# Mutating a minibinder against ribosomal protein bL25

The target was the large ribosomal subunit protein bL25 from Clostridium.

Target sequence: MEELELHKRNKNTVHEARKERKSGKIPGIIYGKNINNLMFEIGELELNKKISSTGEHGVLEVELGSEKHSTLIREVQRNPVNHKIIHIDLEEIPKNQAIQTDVPILFMGEDFVSRKGGVVQKERTNVKVQCKYEYIPKHIDVDVSKLEIGDSYRVADIELSQEITFIDDLNTLIAFVTCNNKLSDNPIDAITEPENTGDNGE

Starting binder sequence: ENLQELFILYDILDDNADKIDMDEIYEKYDDVLYAYANVIIILRYDDDPEKLKKNKKEFKKKLPEAMKLLEEAYKKIQ

This is the structural model for those sequences.
């Protein structure tokens, strides 16, 4: 269990934190029903390492003062030029309560569809679920290898443990398979068939 | 002003903290963060339109004050 140490920010402590600043500190806010302190700083290197392993929508175990909190990353703000994290929002997760979060989709088996002359049209890249934070998967595996041209994959088709409940409508389209007009070596058909690619696709 | 612009400007100034007196900058920045957090808490937990309106007004007042101070400080190091 790796916990991130958060350092309180308030008007009385800002001067002292500045005197000892040697590496980047990233400011943030933590909010929740039982949180007494709203503002914190955290080391840039620690945060980047943790986000690399858990993703920008993951759960962080943090320590603020002498109190430990399970938090959900709600927002990561980055400098648009250098992509450095410049602010982070954390929401406290009440213990033993289910939370709602977006889980990324990992599509598997697309090469099998391509061999059959199909193209996978991806309508969603994440699925919103509800579960206790300890059961949140890093991603949802969506295996499209057995889909035929004209088949759809919907939220209802996902196989997940009983501890996880889908928030998205079960009829929500995740992916579908279309005919690849490129069965011949003619590359220009992509322009003439915009309806086959979907607006939210790659 | 835009809160993201404040975050970016603060990051630049904090990286150059050895060149300027950051005490007032930290104070004004923290004032904005406090106001922002109050708006977030009301939106997520309280759902009181009058309380939200009051705290949004406070946030909108504090953000330009902080931006002006930080922009002036940025010009002094450039």
């Amino acid at each position: 269990m790796e916990e991130l140490e958060l350092h309180k920010r308030n008007k009385n402590t800002v001067h002292e934190a500045r005197k000892e600043r040697k590496s980047g500190k990233i400011p943030g806010i933590i909010y929740g029903k039982n949180i007494n302190n709203l503002m914190f700083e955290i080391g840039e290197l620690e945060l980047n390492k943790k986000i690399s392993s858990t993703g920008e929508h993951g759960v962080l175990e943090v320590e603020l003062g002498s109190e430990k909190h399970s938090t959900l990353i709600r927002e990561v703000q980055r400098n648009p030029v250098n992509h450095k994290i410049i602010h982070i929002d954390l929401e406290e997760i009440p213990k033993n309560q289910a939370i709602q979060t977006d889980v990324p989709i990992l599509f598997m088996g697309e090469d099998f569809v391509s061999r059959k002359g199909g193209v996978v049209q991806k309508e969603r890249t994440n699925v919103k679920v509800q579960c206790k934070y300890e059961y949140i998967p890093k991603h949802i595996d969506v295996d499209v290898s057995k889909l035929e041209i004209g088949d759809s994959y919907r939220v209802a088709d996902i196989e997940l443990s009983q501890e996880i409940t889908f928030i998205d409508d079960l009829n929500t389209l995740i992916a579908f398979v279309t005919c690849n007009n490129k069965l011949s070596d003619n590359p220009i058909d992509a322009i003439t068939e915009p309806e086959n690619t979907g607006d939210n696709g790659e | 002003e835009n809160l993201q612009e404040l975050f970016i400007l603060y990051d630049i100034l904090d990286d150059n903290a050895d060149k300027i007196d950051m005490d007032e900058i930290y104070e004004k920045y923290d004032d904005v963060l406090y106001a922002y957090a109050n708006v977030i808490i009301i939106l997520r937990y309280d759902d009181d339109p009058e309380k939200l309106k009051k705290n949004k007004k406070e946030f909108k007042k504090k953000l330009p004050e902080a931006m002006k101070l930080l922009e002036e400080a940025y010009k002094k190091i450039q």

All structures, and all verdicts on whether a mutation helped, harmed or preserved binding, came from computation rather than measurement.

## p.Phe7Ile

The mutation p.Phe7Ile, in the binder's first helix, was predicted to be severely damaging. Phe7 had rested against target Gln77, Ile86 and His87, whereas the variant could not be docked reliably. Isoleucine is also hydrophobic, but probably lacked the breadth to cover this patch.

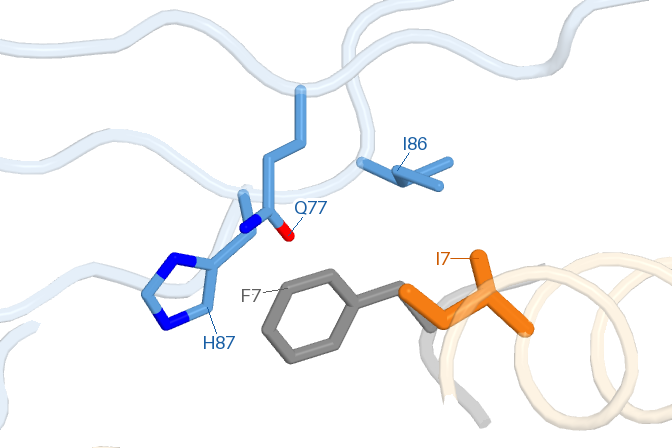
The p.Phe7Ile site with target Gln77, Ile86 and His87, showing the old side chain in gray, the new in orange and target residues in blue. These views use one predicted model apiece and draw its polar contacts as dashes; the discussion ignores those that don't recur across predictions.

## p.Asp30Asn

In the second helix, p.Asp30Asn was predicted to be damaging. Binder Asp30 had formed a salt bridge with target Arg9, and the variant's placement was uncertain. Asparagine probably gave up that attraction without offering extra packing in return.

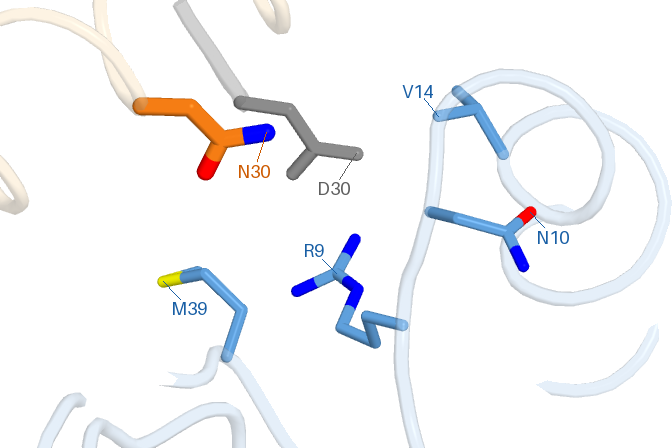
The p.Asp30Asn site with target Arg9, Asn10, Val14 and Met39.

## p.Tyr34Glu

An advantage was predicted for p.Tyr34Glu, which gave the best design so far. The binder's tyrosine had lain against target Met39; glutamate instead formed a salt bridge with target Lys11, a plausible source of the gain. Nearby, binder Asp30 picked up contact with Met39, while Ala37 and Ile41 lost touch with target Leu38.

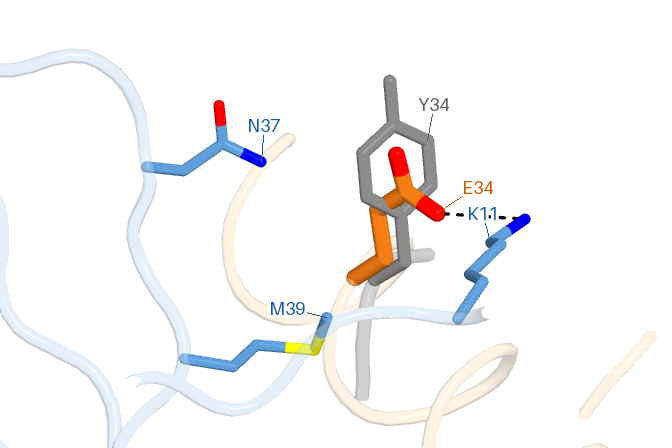
The p.Tyr34Glu site with target Lys11, Asn37 and Met39.

## p.Glu34Asp

Shortening that glutamate with p.Glu34Asp was predicted to be damaging, so Glu34 stayed. Aspartate hydrogen-bonded to target Asn37 and touched Met39, but the bridge to Lys11 disappeared. With the charge unchanged, reach appeared to matter.

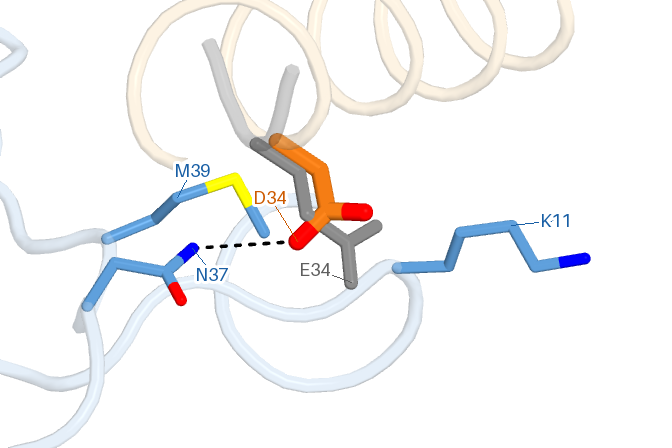
The p.Glu34Asp site with target Lys11, Asn37 and Met39.

## p.Asp14Trp

Severe damage was predicted for p.Asp14Trp in the first helix. Binder Asp14 had paired with target Arg21, and no dependable binding arrangement emerged with tryptophan. A bulky, neutral ring may have been ill suited to these charged surroundings.

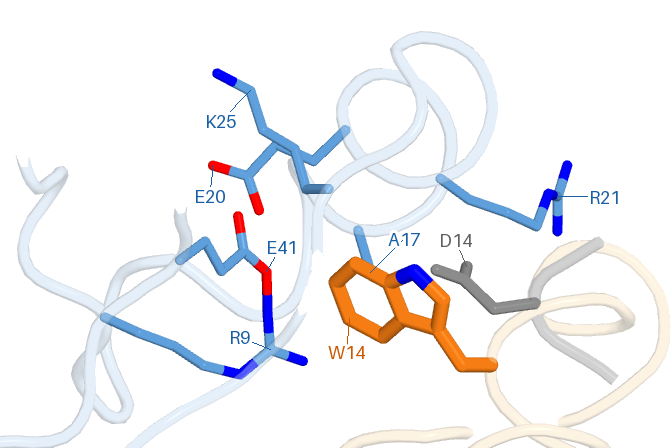
The p.Asp14Trp site with target residues including Arg21, Lys25 and Glu41.

## p.Tyr45Leu

The p.Tyr45Leu variant carried a strongly damaging prediction. On the second helix, Tyr45 had lain across target Tyr31, Gly32, Lys33 and Glu91, hydrogen-bonding to the last. Leucine, smaller and without a hydroxyl, retained only the Gly32 contact, suggesting that ring, hydroxyl or both were important.

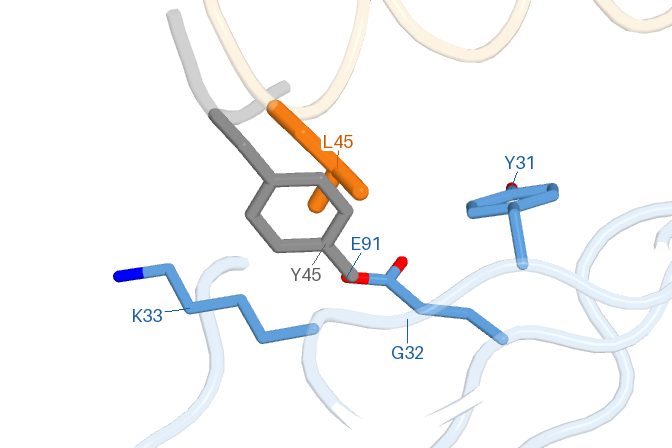
The p.Tyr45Leu site with target Tyr31, Gly32, Lys33 and Glu91.

## p.Leu33Tyr

Midway along the second helix, p.Leu33Tyr was predicted to be highly damaging. Binder Leu33 had nestled against target Ile29 and Met39, but the tyrosine variant yielded no trustworthy complex. This hydrophobic site may have tolerated neither the larger ring nor its polar tip.

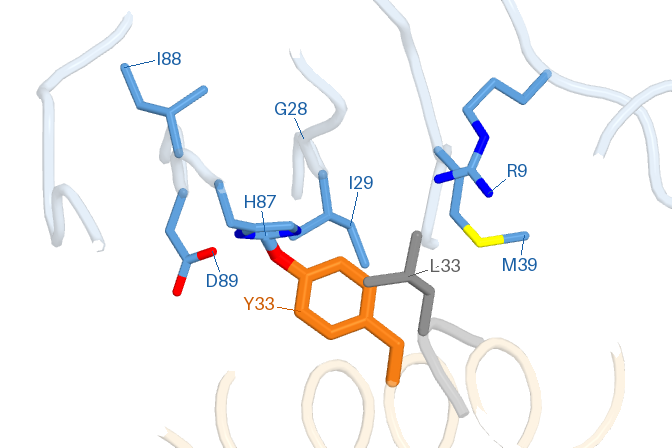
The p.Leu33Tyr site with target residues including Ile29, Met39 and His87.

## p.Tyr45Trp

The prediction for p.Tyr45Trp was severely damaging. Tryptophan covered the same target residues as tyrosine but lost the hydrogen bond to Glu91, and binder Arg44 lost its own to target Tyr31. Aromatic bulk alone seemed insufficient, pointing to tyrosine's shape and hydroxyl.

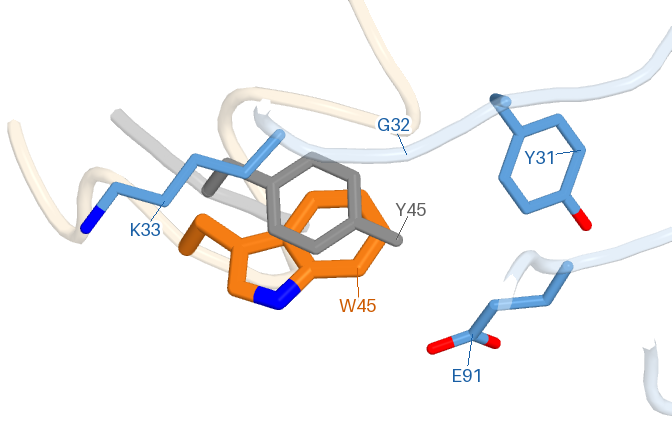
The p.Tyr45Trp site with target Tyr31, Gly32, Lys33 and Glu91.

## p.Gln4Val, p.Tyr10His, p.Asp11Ile and p.Glu34Asp

Together, p.Gln4Val, p.Tyr10His, p.Asp11Ile and p.Glu34Asp were predicted to be damaging. In the first helix, Val4 lost glutamine's hydrogen bond to the backbone of target Arg78. His10 only grazed target Arg9 and Pro27, where tyrosine had hydrogen-bonded and packed, while Ile11 preserved contact with target Ile86. Asp34 again exchanged target Lys11 for Asn37. That mutation had been unfavorable alone, but the others' contributions could not be separated.

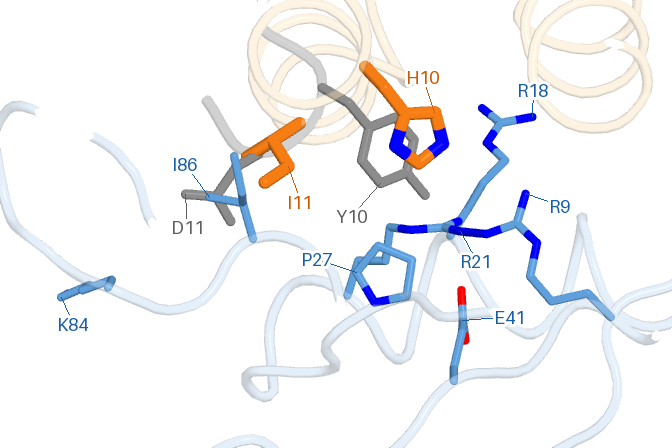
The p.Tyr10His and p.Asp11Ile sites with target residues including Arg9, Pro27, Lys84 and Ile86.

## p.Leu33Gln

Heavy damage was predicted for p.Leu33Gln. Glutamine kept leucine's contacts with target Ile29 and Met39 and added hydrogen bonds to Arg9 and His87, although binder Tyr10 left target Pro27. The contacts alone did not explain so large a setback. Burying a polar amide may have cost more than the new bonds repaid, consistent with tyrosine's poor result here.

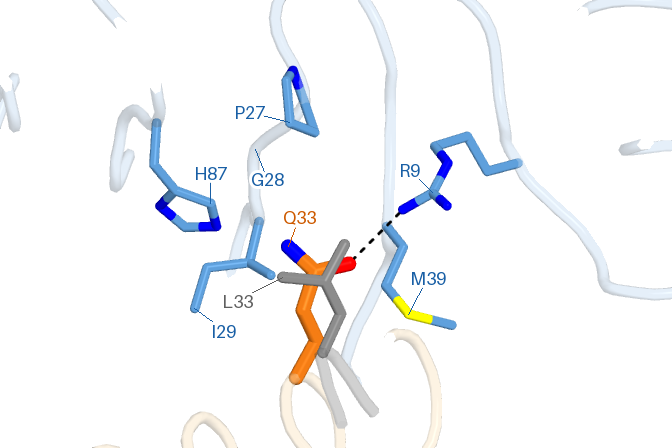
The p.Leu33Gln site with target residues including Arg9, Ile29, Met39 and His87.

## p.Gln4Phe

The mutation p.Gln4Phe was predicted to be advantageous and joined Glu34 in the best design so far. Near the start of the first helix, phenylalanine replaced a hydrogen bond to the backbone of target Arg78 with packing against Gln77, Arg78 and Pro80. Its broad ring probably covered surface that the earlier valine could scarcely reach. Binder Ala37 and Ile41 also shifted from target Asn37 back to Leu38.

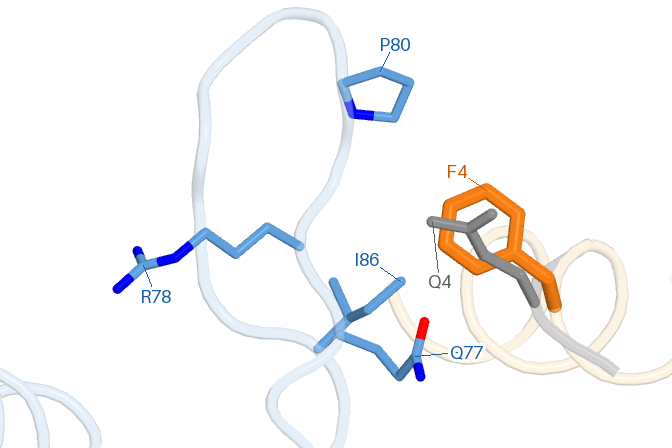
The p.Gln4Phe site with target Gln77, Arg78, Pro80 and Ile86.

## p.Asp11Ser, p.Asp14Glu, p.Tyr26Asp and p.Tyr45His

The variant combining p.Asp11Ser, p.Asp14Glu, p.Tyr26Asp and p.Tyr45His was predicted to be damaging. Ser11 lost aspartate's salt bridge with target Lys84. Glu14 paired with target Arg18 but sat near the like-charged Glu41. Asp26 kept tyrosine's contact with target Val14 and added bridges to Arg9 and Arg18. His45 retained the hydrogen bond to target Glu91 without tyrosine's packing. The new charge pairs apparently failed to offset the losses, though no single mutation could be blamed.

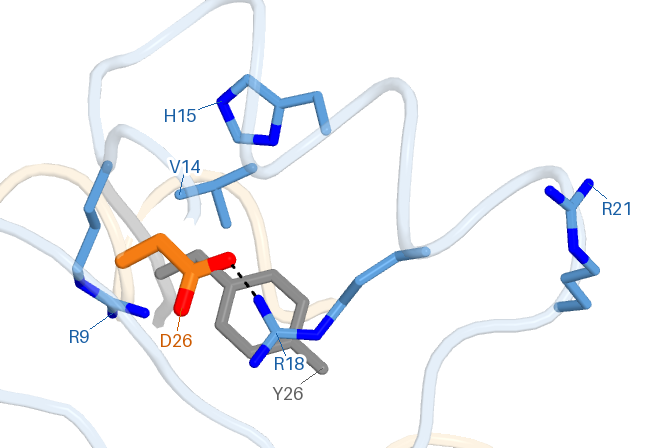
The p.Tyr26Asp site with target Arg9, Val14, His15, Arg18 and Arg21.

## p.Phe7Leu, p.Ile8Val, p.Asp23Gly and p.Tyr29Leu

A severely damaging effect was predicted for p.Phe7Leu, p.Ile8Val, p.Asp23Gly and p.Tyr29Leu together. Leu7 touched target Ile86 and His87 but no longer Gln77, while Val8 and Leu29 kept their respective contacts with target Ile86 and Pro27. Gly23 replaced an aspartate with no stable partner and may have loosened the second helix. Removal of the Phe7 ring was a plausible contributor, given the isoleucine result, but was not isolated here.

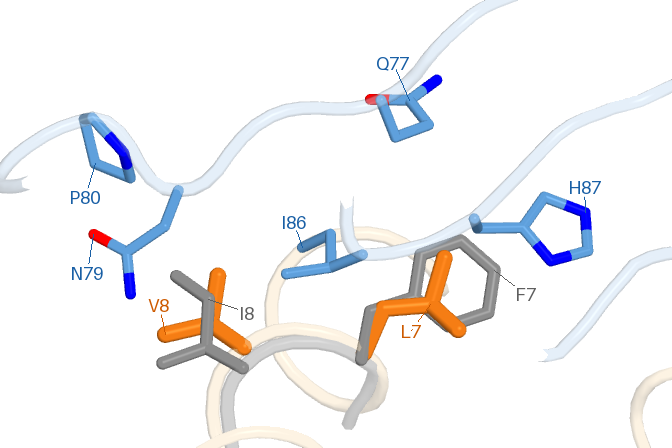
The p.Phe7Leu and p.Ile8Val sites with target Gln77, Asn79, Pro80, Ile86 and His87.

## p.Asp23Glu, p.Asp30Tyr, p.Ala37Leu and p.Leu69Val

Combined, p.Asp23Glu, p.Asp30Tyr, p.Ala37Leu and p.Leu69Val were predicted to be advantageous, and all were carried into the best design so far. Tyr30 surrendered the salt bridge with target Arg9 but spread across Arg9, Asn10, Lys11, Val14 and Met39, offering surface that asparagine could not. Leu37 extended alanine's contacts with target Ile29 and Leu38 to Tyr31 and Asn37. Glu23 merely brushed target His15, and position 69, in the third helix, remained without a steady target contact. Broader packing may have outweighed the loss of binder Tyr10's contacts, although credit belonged only to the set.

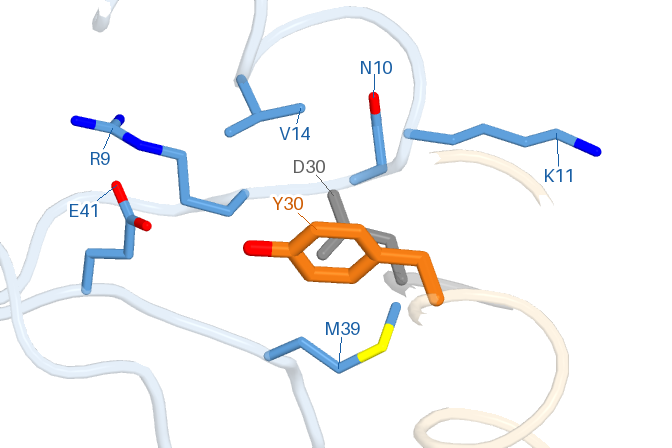
The p.Asp30Tyr site with target Arg9, Asn10, Lys11, Val14, Met39 and Glu41.

## p.Tyr36Lys

The mutation p.Tyr36Lys was predicted to be tolerated, with no clear gain, and was not kept. Tyrosine on the second helix had packed against target Ile29 and hydrogen-bonded to Asp89. Lysine retained Ile29, formed salt bridges with Glu75 and Asp89, and hydrogen-bonded to His87. Binder Phe4 and Leu33 meanwhile each lost a hydrophobic contact, perhaps cancelling the benefit.

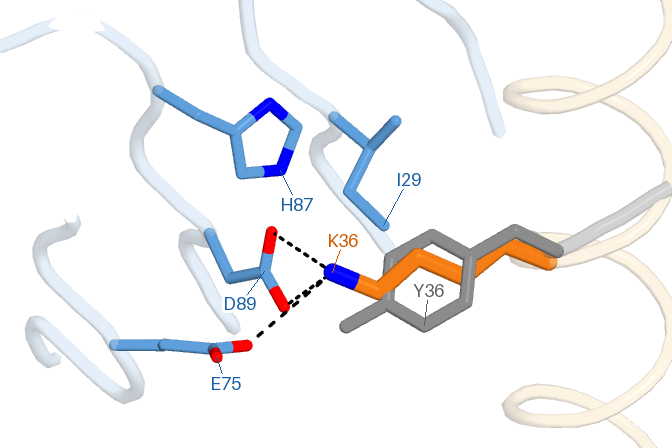
The p.Tyr36Lys site with target Ile29, Glu75, His87 and Asp89.

## The final design and what the target favored

The best design overall carried p.Gln4Phe, p.Asp23Glu, p.Asp30Tyr, p.Tyr34Glu, p.Ala37Leu and p.Leu69Val. It was predicted to be far better than the starting binder, with a confidently modelled interface.

Final binder sequence: ENLFELFILYDILDDNADKIDMEEIYEKYYDVLEAYLNVIIILRYDDDPEKLKKNKKEFKKKLPEAMKVLEEAYKKIQ

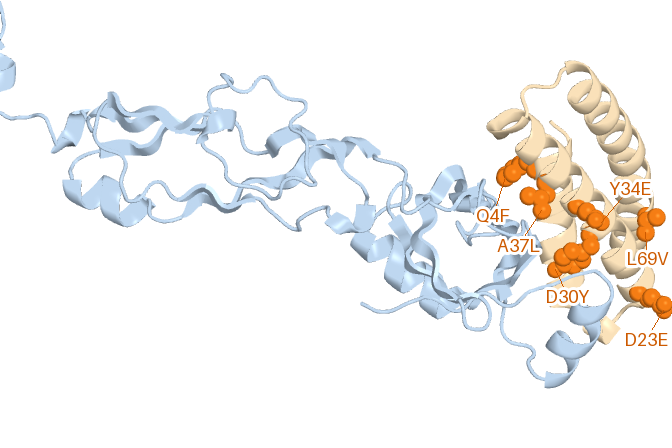
The final complex, with the target in pale blue, the binder in pale orange and side chains differing from the start as orange spheres.

On the binder's first helix, the predictions favored phenylalanines at positions 4 and 7, covering the target patch of Gln77, Arg78, Pro80, Ile86 and His87. On the second, they favored leucine at 33 against target Ile29 and Met39, and tyrosine at 45 for both packing and a hydrogen bond to target Glu91. Tyr30 and Leu37 added broad contact, though they were supported only as part of a combination. Position 36 accepted tyrosine or lysine, each engaging target Ile29 and Asp89.

Acidic binder residues suited the target's basic ones in the final model: Asp11 and Asp15 paired with Lys84, and Asp14 with Arg18. Glutamate was preferred at 34, although it ended up against target Met39, with binder Asp31 bridging to Lys11.

The predictions argued against losing the ring at binder position 7, placing tryptophan at 14, introducing polar or bulkier side chains at 33, shortening Glu34 and replacing Tyr45. Extra hydrogen bonds or salt bridges did not by themselves ensure a better prediction.